The target is a DUF736 domain-containing protein.

Target sequence: MANIGTFTAQNNGFTGTVRTLTLNVKARFIPCDKSSEHAPDFRIQTLGGYDIGAAWQKISQAERPYLSVTLDDPSFPATLYARLIEEENGKHQLIWSRSKPSA

Starting nanobody, numbered sequentially along the chain: DVQLVESGGGLVQPGGSLRLSCAASGFTLSDYTMGWFRQAPGKEREFIGTILGFNDLTWYAVSEKGRFTISRDNSKNTLYLQMNSLRPEDTAVYYCARLTSASNDDGKSYWGQGTLVTVSS

Backbone model:
């Protein structure tokens, strides 16, 4: 697992940076109108409005809130899977894991 | 000395509404992720919902979606649970909690003593 971003809880979402060896972009988690249980709770966009991912509200087995995050772009060799996890003072870390997609 | 005190419980008829309060002392409530839980007699504690610190984003258990609303009054350092369309199966002791951060290692969650809600005709 690796920390690939830091986000701050702001407005009705989150704002921060995604940083890997090949990415260094500012991004926002923007609330979505959720019309179904399968729809994401957030859309993730770069500051220029380019869609880069989605997020779903989840509760862990330890009864802690987190976001399940997917980031994807045609330039990526595969979808990035991550969790947005609360740290302290409203700061959240984007923790990447090398997980295989479920069927 | 962190302390959480729930109040507002009581007897209510099916279909009624009730607002629970959770008064916090020893910390600034808006700086922490807070949760509401309940426990019916003979059952395990059940998660109801949570509200994040530093903004007002809320999560709810799927079974409670649309009936219960969490809010916070920072001027009174008080957390609320608005419960609508109450049913007999909502009868339980209701607890508020200050939840531990997912990344912290101290493991301390703080709980109130609870307030009893009885839904009966």
């Amino acid at each position: 697992m690796a920390n690939i971003g830091t986000f701050t809880a702001q407005n009705n979402g989150f704002t921060g940076t995604v940083r890997t060896l090949t990415l260094n972009v500012k991004a926002r988690f923007i609330p979505c109108d959720k019309s179904s249980e399968h729809a994401p709770d957030f859309r993730i966009q770069t500051l220029g409005g380019y869609d880069i991912g989605a997020a779903w509200q989840k509760i862990s087995q330890a009864e802690r809130p987190y976001l399940s995050v997917t980031l994807d772009d045609p330039s990526f060799p595969a979808t990035l899977y991550a969790r947005l996890i609360e740290e302290e003072n409203g700061k959240h870390q984007l923790i990447w894991s090398r997980s295989k997609p479920s069927a | 000395d962190v302390q959480l005190v729930e109040s507002g419980g009581g007897l209510v008829q099916p279909g009624g509404s009730l607002r629970l309060s959770c008064a916090a002392s020893g910390f600034t409530l808006s700086d922490y992720t807070m949760g509401w839980f309940r426990q019916a007699p003979g059952k395990e504690r059940e998660f109801i919902g949570t509200i994040l610190g530093f903004n007002d984003l809320t999560w709810y258990a799927v079974s409670e979606k649309g009936r219960f609303t969490i809010s916070r009054d920072n001027s009174k350092n008080t957390l609320y649970l608005q419960m609508n369309s109450l049913r007999p199966e909502d009868t339980a002791v209701y607890y508020c909690a200050r939840l531990t951060s997912a990344s912290n290692d101290d493991g301390k969650s703080y709980w109130g003593q609870g307030t009893l809600v009885t839904v009966s005709s």

All structures and outcomes are computed, so statements about binding describe predicted interface quality and rest on no experiment.

## Candidate 1

L52->N + A102->Y + N104->S is predicted to impair binding severely relative to the start, and yields no reliable complex. The binder's L52, in CDR2, originally lies against target F14 and P65, a nonpolar surface that probably suits asparagine poorly. Its effect cannot be separated from those of the two CDR3 mutations.

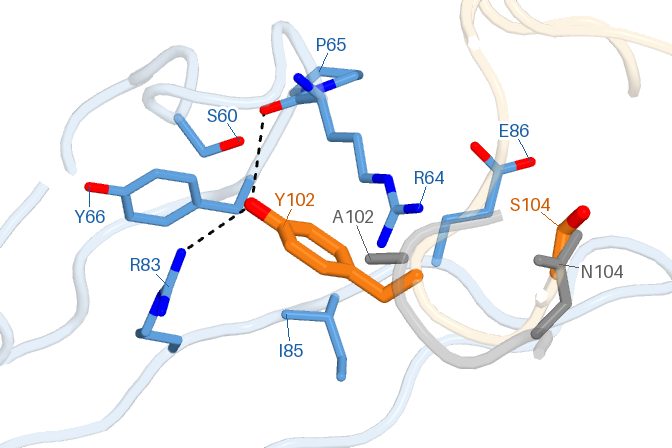
A102->Y and N104->S near target R64, Y66 and E86, with old side chains gray, new ones orange and target residues blue. In every panel, a dashed line is a polar contact in that particular model; the description keeps to bonds found in a majority of the models.

## Candidate 2

L52->I + N55->H + T58->Y + S103->N scores far below the start, with no dependable binding mode. Isoleucine keeps position 52 hydrophobic but branches closer to the backbone, which might spoil the fit against target F14 and P65. The other mutations could equally contribute.

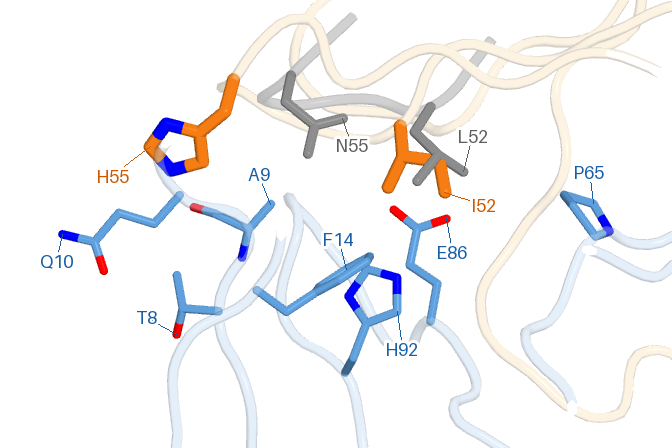
N55->H and L52->I beside target A9, Q10, F14 and P65.

## Candidate 3

L57->Q + W59->E + L99->R + T100->N brings a large predicted loss, and the binder cannot be placed with confidence. In the start, its L57 meets target N12, F14 and F42, while W59 spans target Q57 to I59, P65 and L67. Polar or charged replacements plausibly forfeit much of this packing.

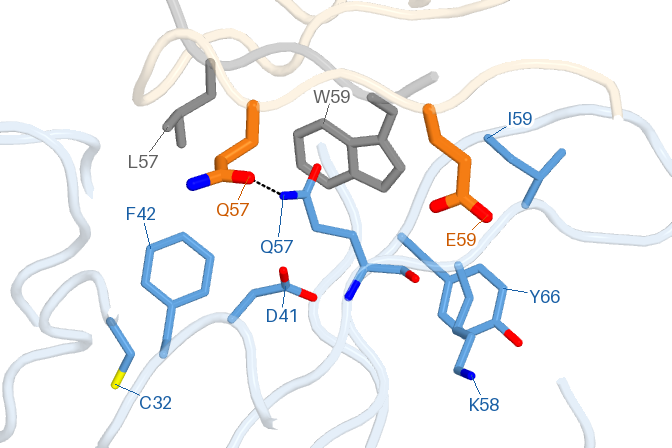
W59->E and L57->Q near target F42, Q57, K58 and I59.

## Candidate 4

T50->I + L52->V + L57->I + S103->G ranks far worse than the start and gives no trustworthy pose. The three CDR2 positions originally cover target P65, F14 and F42. All receive hydrophobic residues, suggesting that shape matters too, although the glycine may also loosen CDR3.

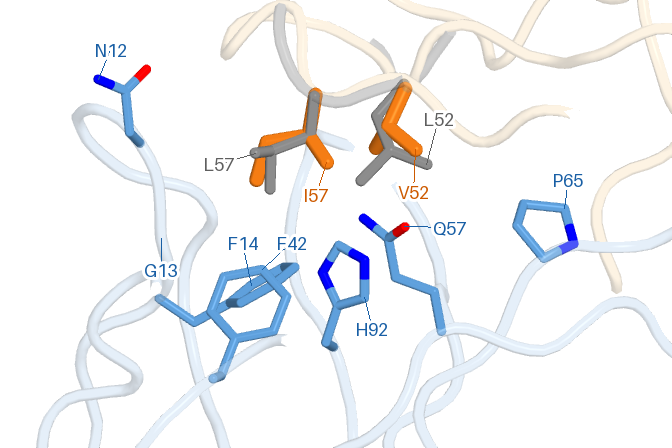
L57->I and L52->V overlaid on the earlier pose, with target F14, F42 and P65.

## Candidate 5

G53->V + L57->I is predicted to be strongly deleterious, leaving the binding mode uncertain. The binder's G53 only grazes target A9, but may permit a loop conformation that valine disfavors. Alternatively, isoleucine may fit target F14 and F42 less well than leucine.

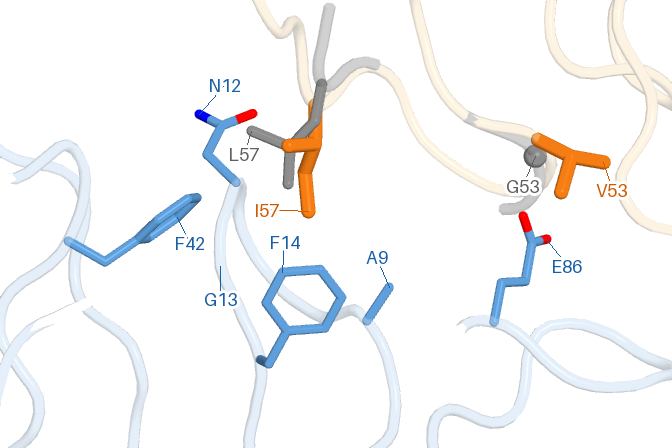
L57->I and G53->V beside target A9, F14 and F42.

## Candidate 6

F54->S + N55->T + S101->K scores below the start. The small S54 retains contact with target N89 but not G90, and K101 loses the serine's hydrogen bond to the target E87 backbone. The binder's T58 and W59 also lose hydrogen bonds to target Q57 and K58, so the disturbance extends beyond the mutated sites.

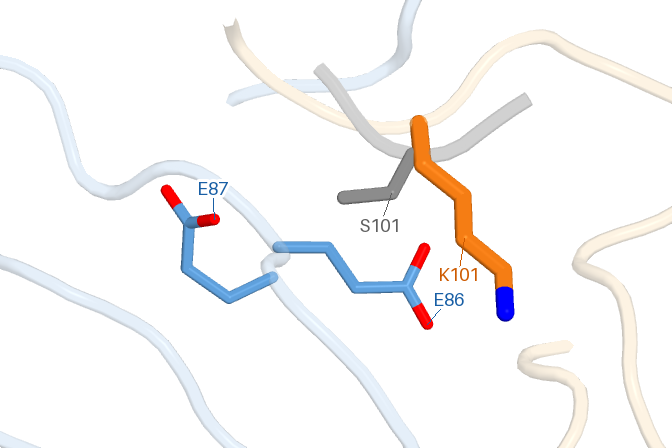
S101->K next to target E86 and E87.

## Candidate 7

T100->A + S109->D is predicted to improve binding and becomes the best design so far. In CDR3, S109 has no stable partner, whereas D109 forms a salt bridge with target R64. A100 still hydrogen-bonds to that arginine, through its backbone, and the binder's L99 now rests against it. The charge pair is a likely contributor, though neither mutation is tested alone.

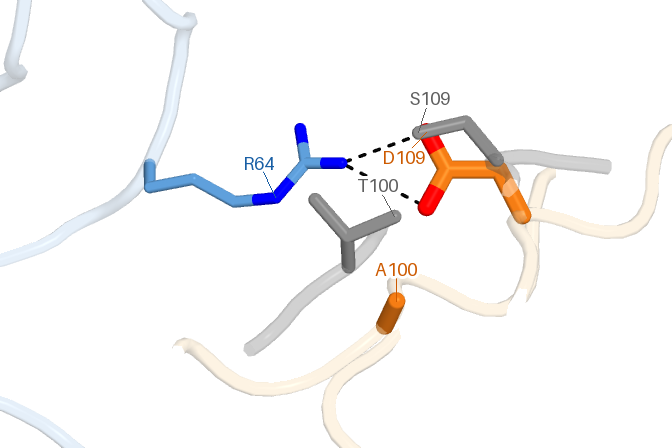
T100->A and S109->D around target R64.

## Candidate 8

Y32->Q + N55->M + D109->Y ranks worse than candidate 7. Y109 trades the salt bridge for hydrogen bonds to the backbone of target A62 and E63. M55 lacks asparagine's hydrogen bond to target G13, and Q32, in CDR1, leaves target N89. The new contacts apparently do not compensate.

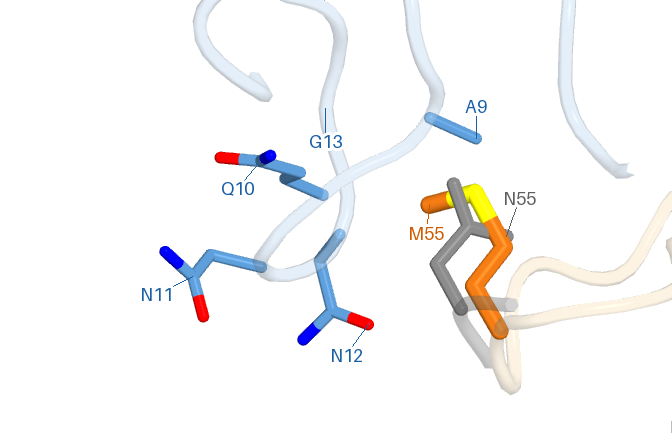
N55->M alongside target residues A9 to G13.

## Candidate 9

Y32->W + N55->I + L57->Y produces a large predicted loss against candidate 7. Y57 keeps target F42 and hydrogen-bonds to target Q57, but gives up N12 and F14. I55 cannot donate a side-chain hydrogen bond to target G13, and W32 has no persistent contact. Added bulk seems a poor substitute for the original fit.

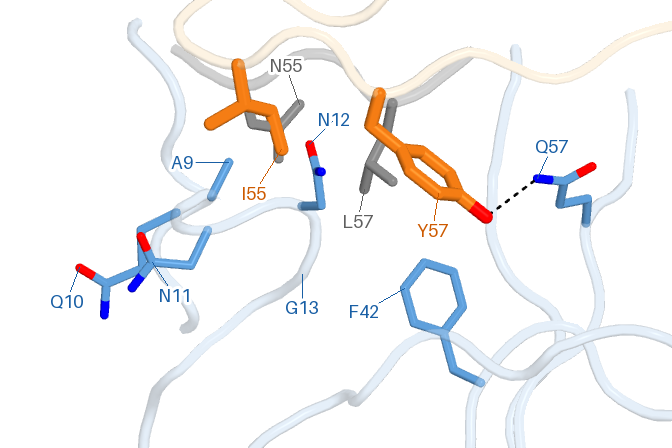
N55->I and L57->Y near target N12, G13, F42 and Q57.

## Candidate 10

T33->S + L57->Q + S101->Y + D109->Y scores far below candidate 7, and the pose shifts. S33 preserves the hydrogen bond to target E86, and Y101 lies along target E86 to E88. However, the new glutamine abandons target F14 and F42, and the salt bridge to target R64 disappears, plausibly loosening two anchors at once.

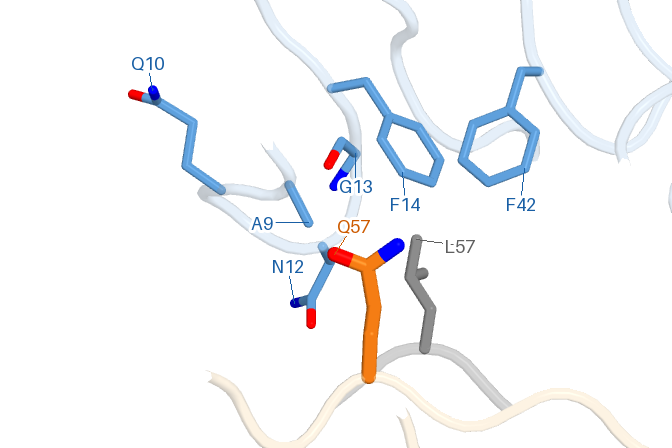
L57->Q among target N12, G13, F14 and F42.

## Candidate 11

T58->I + L99->K + S101->P gives a predicted gain over candidate 7, and all three mutations are carried forward. P101 loses a hydrogen bond but sits against target E86 and E87, while the binder's S103 gains hydrogen bonds to the E86 backbone. Proline may hold CDR3 in a shape suited to this strand. K99 bonds to the target A62 backbone, though near the like-charged R64, and I58 retains the backbone bond to target Q57.

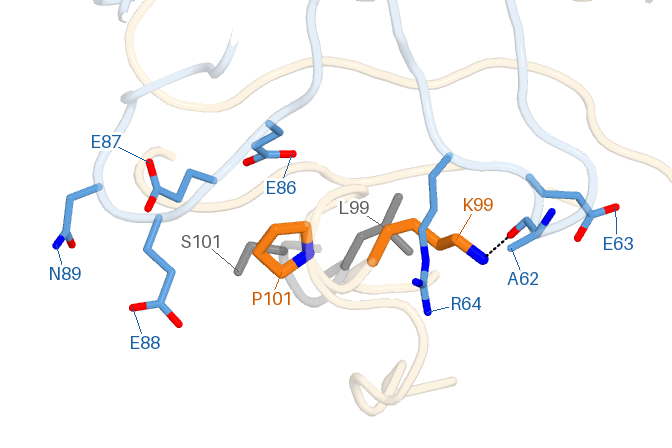
S101->P and L99->K with target A62 to R64 and E86 to N89.

## Candidate 12

L57->N + K99->G + A100->T + A102->Y is predicted to impair binding greatly relative to candidate 11. No reliable complex emerges to explain this. Placing a polar residue against target F14 and F42 is a reasonable suspect, as in candidates 3 and 10.

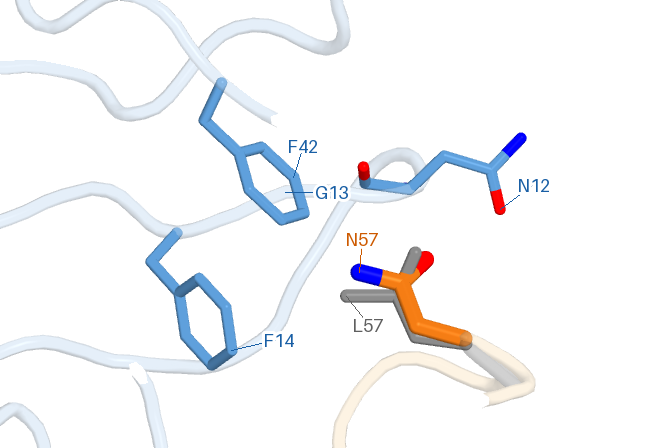
L57->N overlaid on the earlier pose, with target N12, F14 and F42.

## Candidate 13

F54->Y + I58->T + K99->L + A102->Y scores above candidate 11 and becomes the best design so far. Where A102 contacts target R64 and E86, the larger Y102 reaches across target S60, R64, Y66 and I85 and hydrogen-bonds to R83. Restoring L99 removes a positive charge beside target R64, while positions 54 and 58 keep their partners.

Broader packing and reduced repulsion may both help. Since Y102 is accommodated here, the losses in candidates 1 and 12 probably depend on the accompanying mutations.

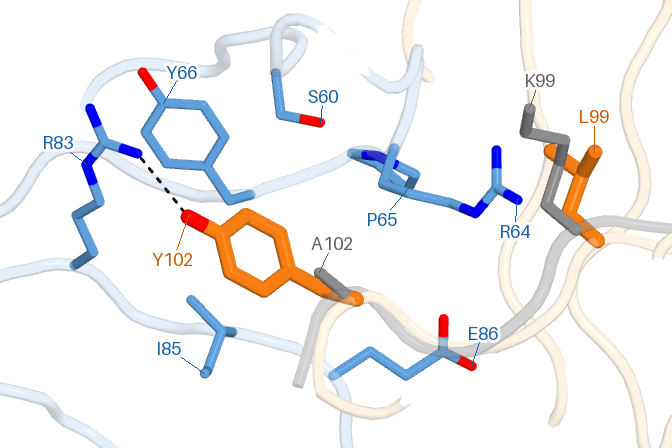
A102->Y and K99->L near target S60, R64, Y66, R83 and I85.

## Candidate 14

Y54->T + D109->E is predicted to be deleterious relative to candidate 13. Threonine loses the ring's contacts with target N89 and G90 and merely brushes A9, which, with candidate 6, suggests a preference for an aromatic residue. E109 maintains the salt bridge to target R64, although the binder's L99 no longer rests on that arginine.

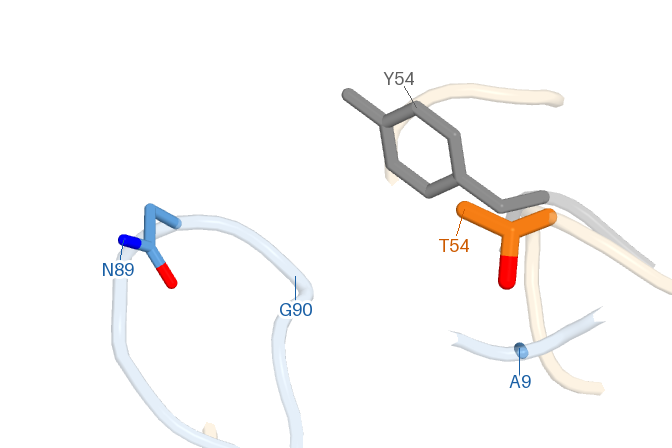
Y54->T with target A9, N89 and G90.

## Candidate 15

T58->L + Y102->D ranks worse than candidate 13. L58 keeps the backbone bond to target Q57, making position 102 the likelier cause. Aspartate hydrogen-bonds to target S60 and touches R64, but no longer engages Y66, R83 or I85. The binder's neighboring S103 also loses some contacts with target E86 and E87.

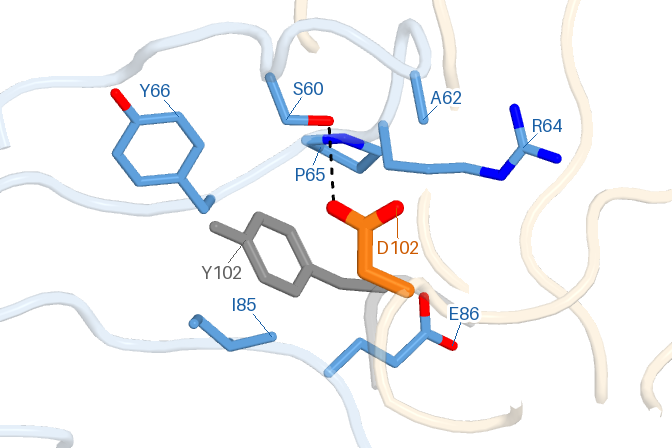
Y102->D among target S60, R64, Y66 and I85.

## Candidate 16

T33->R + Y54->T + N55->L + S103->K incurs a large predicted loss against candidate 13, with no credible pose. The compact T33 touches target P65 and hydrogen-bonds to E86, while S103 also bonds to E86. Long basic side chains may not fit here despite the complementary charge, and the CDR2 mutations remove both a ring and a hydrogen-bond donor.

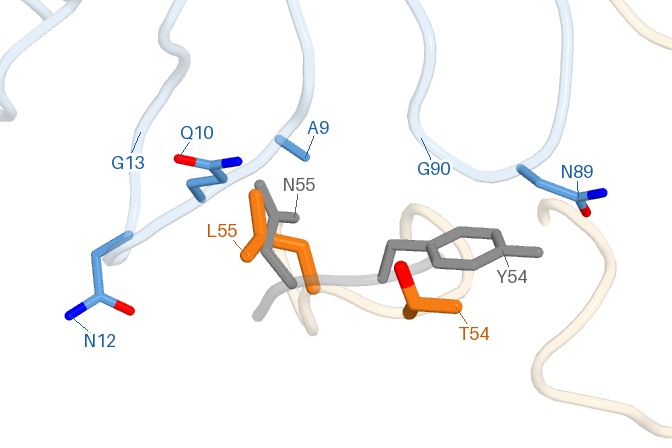
N55->L and Y54->T near target A9, G13, N89 and G90.

## Candidate 17

L57->N + A100->T + P101->S + D109->S scores far below candidate 13, and its placement is unreliable. It removes the leucine facing target F14 and F42, the proline beside target E86 and the charge paired with target R64. Any of these losses could contribute.

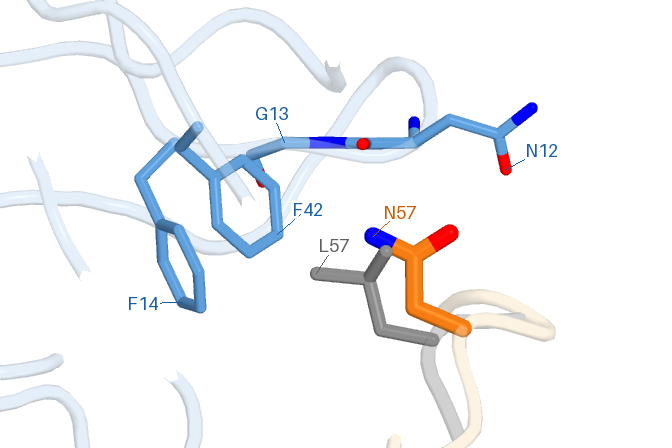
L57->N overlaid on the earlier pose, beside target G13, F14 and F42.

## The resulting design

Candidate 13 is the best overall, ranking far better than the start with a confidently predicted interface. Its net mutations are F54->Y + T100->A + S101->P + A102->Y + S109->D.

Final sequence: DVQLVESGGGLVQPGGSLRLSCAASGFTLSDYTMGWFRQAPGKEREFIGTILGYNDLTWYAVSEKGRFTISRDNSKNTLYLQMNSLRPEDTAVYYCARLAPYSNDDGKDYWGQGTLVTVSS

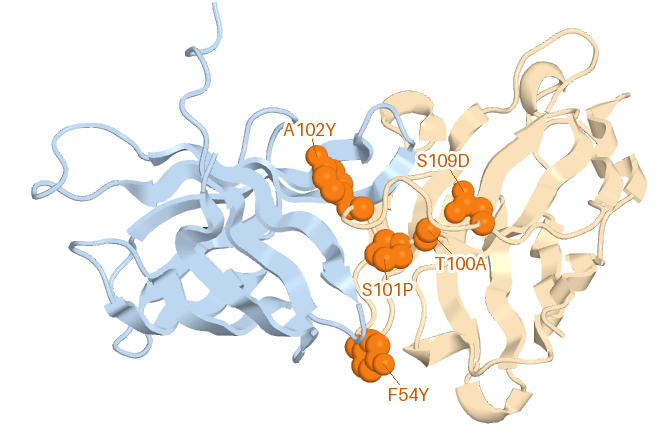
The final complex, with the target pale blue, the binder pale orange and side chains that differ from the start as orange spheres.

In CDR2, the predictions favor a closely fitted hydrophobic core: L52 on target F14, L57 on target F14 and F42, and W59 across the target strands bearing I59 and P65. Around it, they favor an aromatic residue at 54, an asparagine at 55 bonded to target G13, and a small hydroxyl side chain at 33 facing target E86. Position 58 bonds through its backbone and accepts threonine or isoleucine.

In CDR3, the favored arrangement surrounds target R64 with L99, the backbone of A100, a tyrosine at 102 and an acidic residue at 109, while P101 and S103 follow target E86 and E87.

The predictions disfavor shrinking the rings at 54 or 102 and removing the charge at 109. Above all, every candidate that replaces L52 or L57 ranks far worse, even with isoleucine. Because the mutations always come in combination, these preferences for individual positions remain inferences.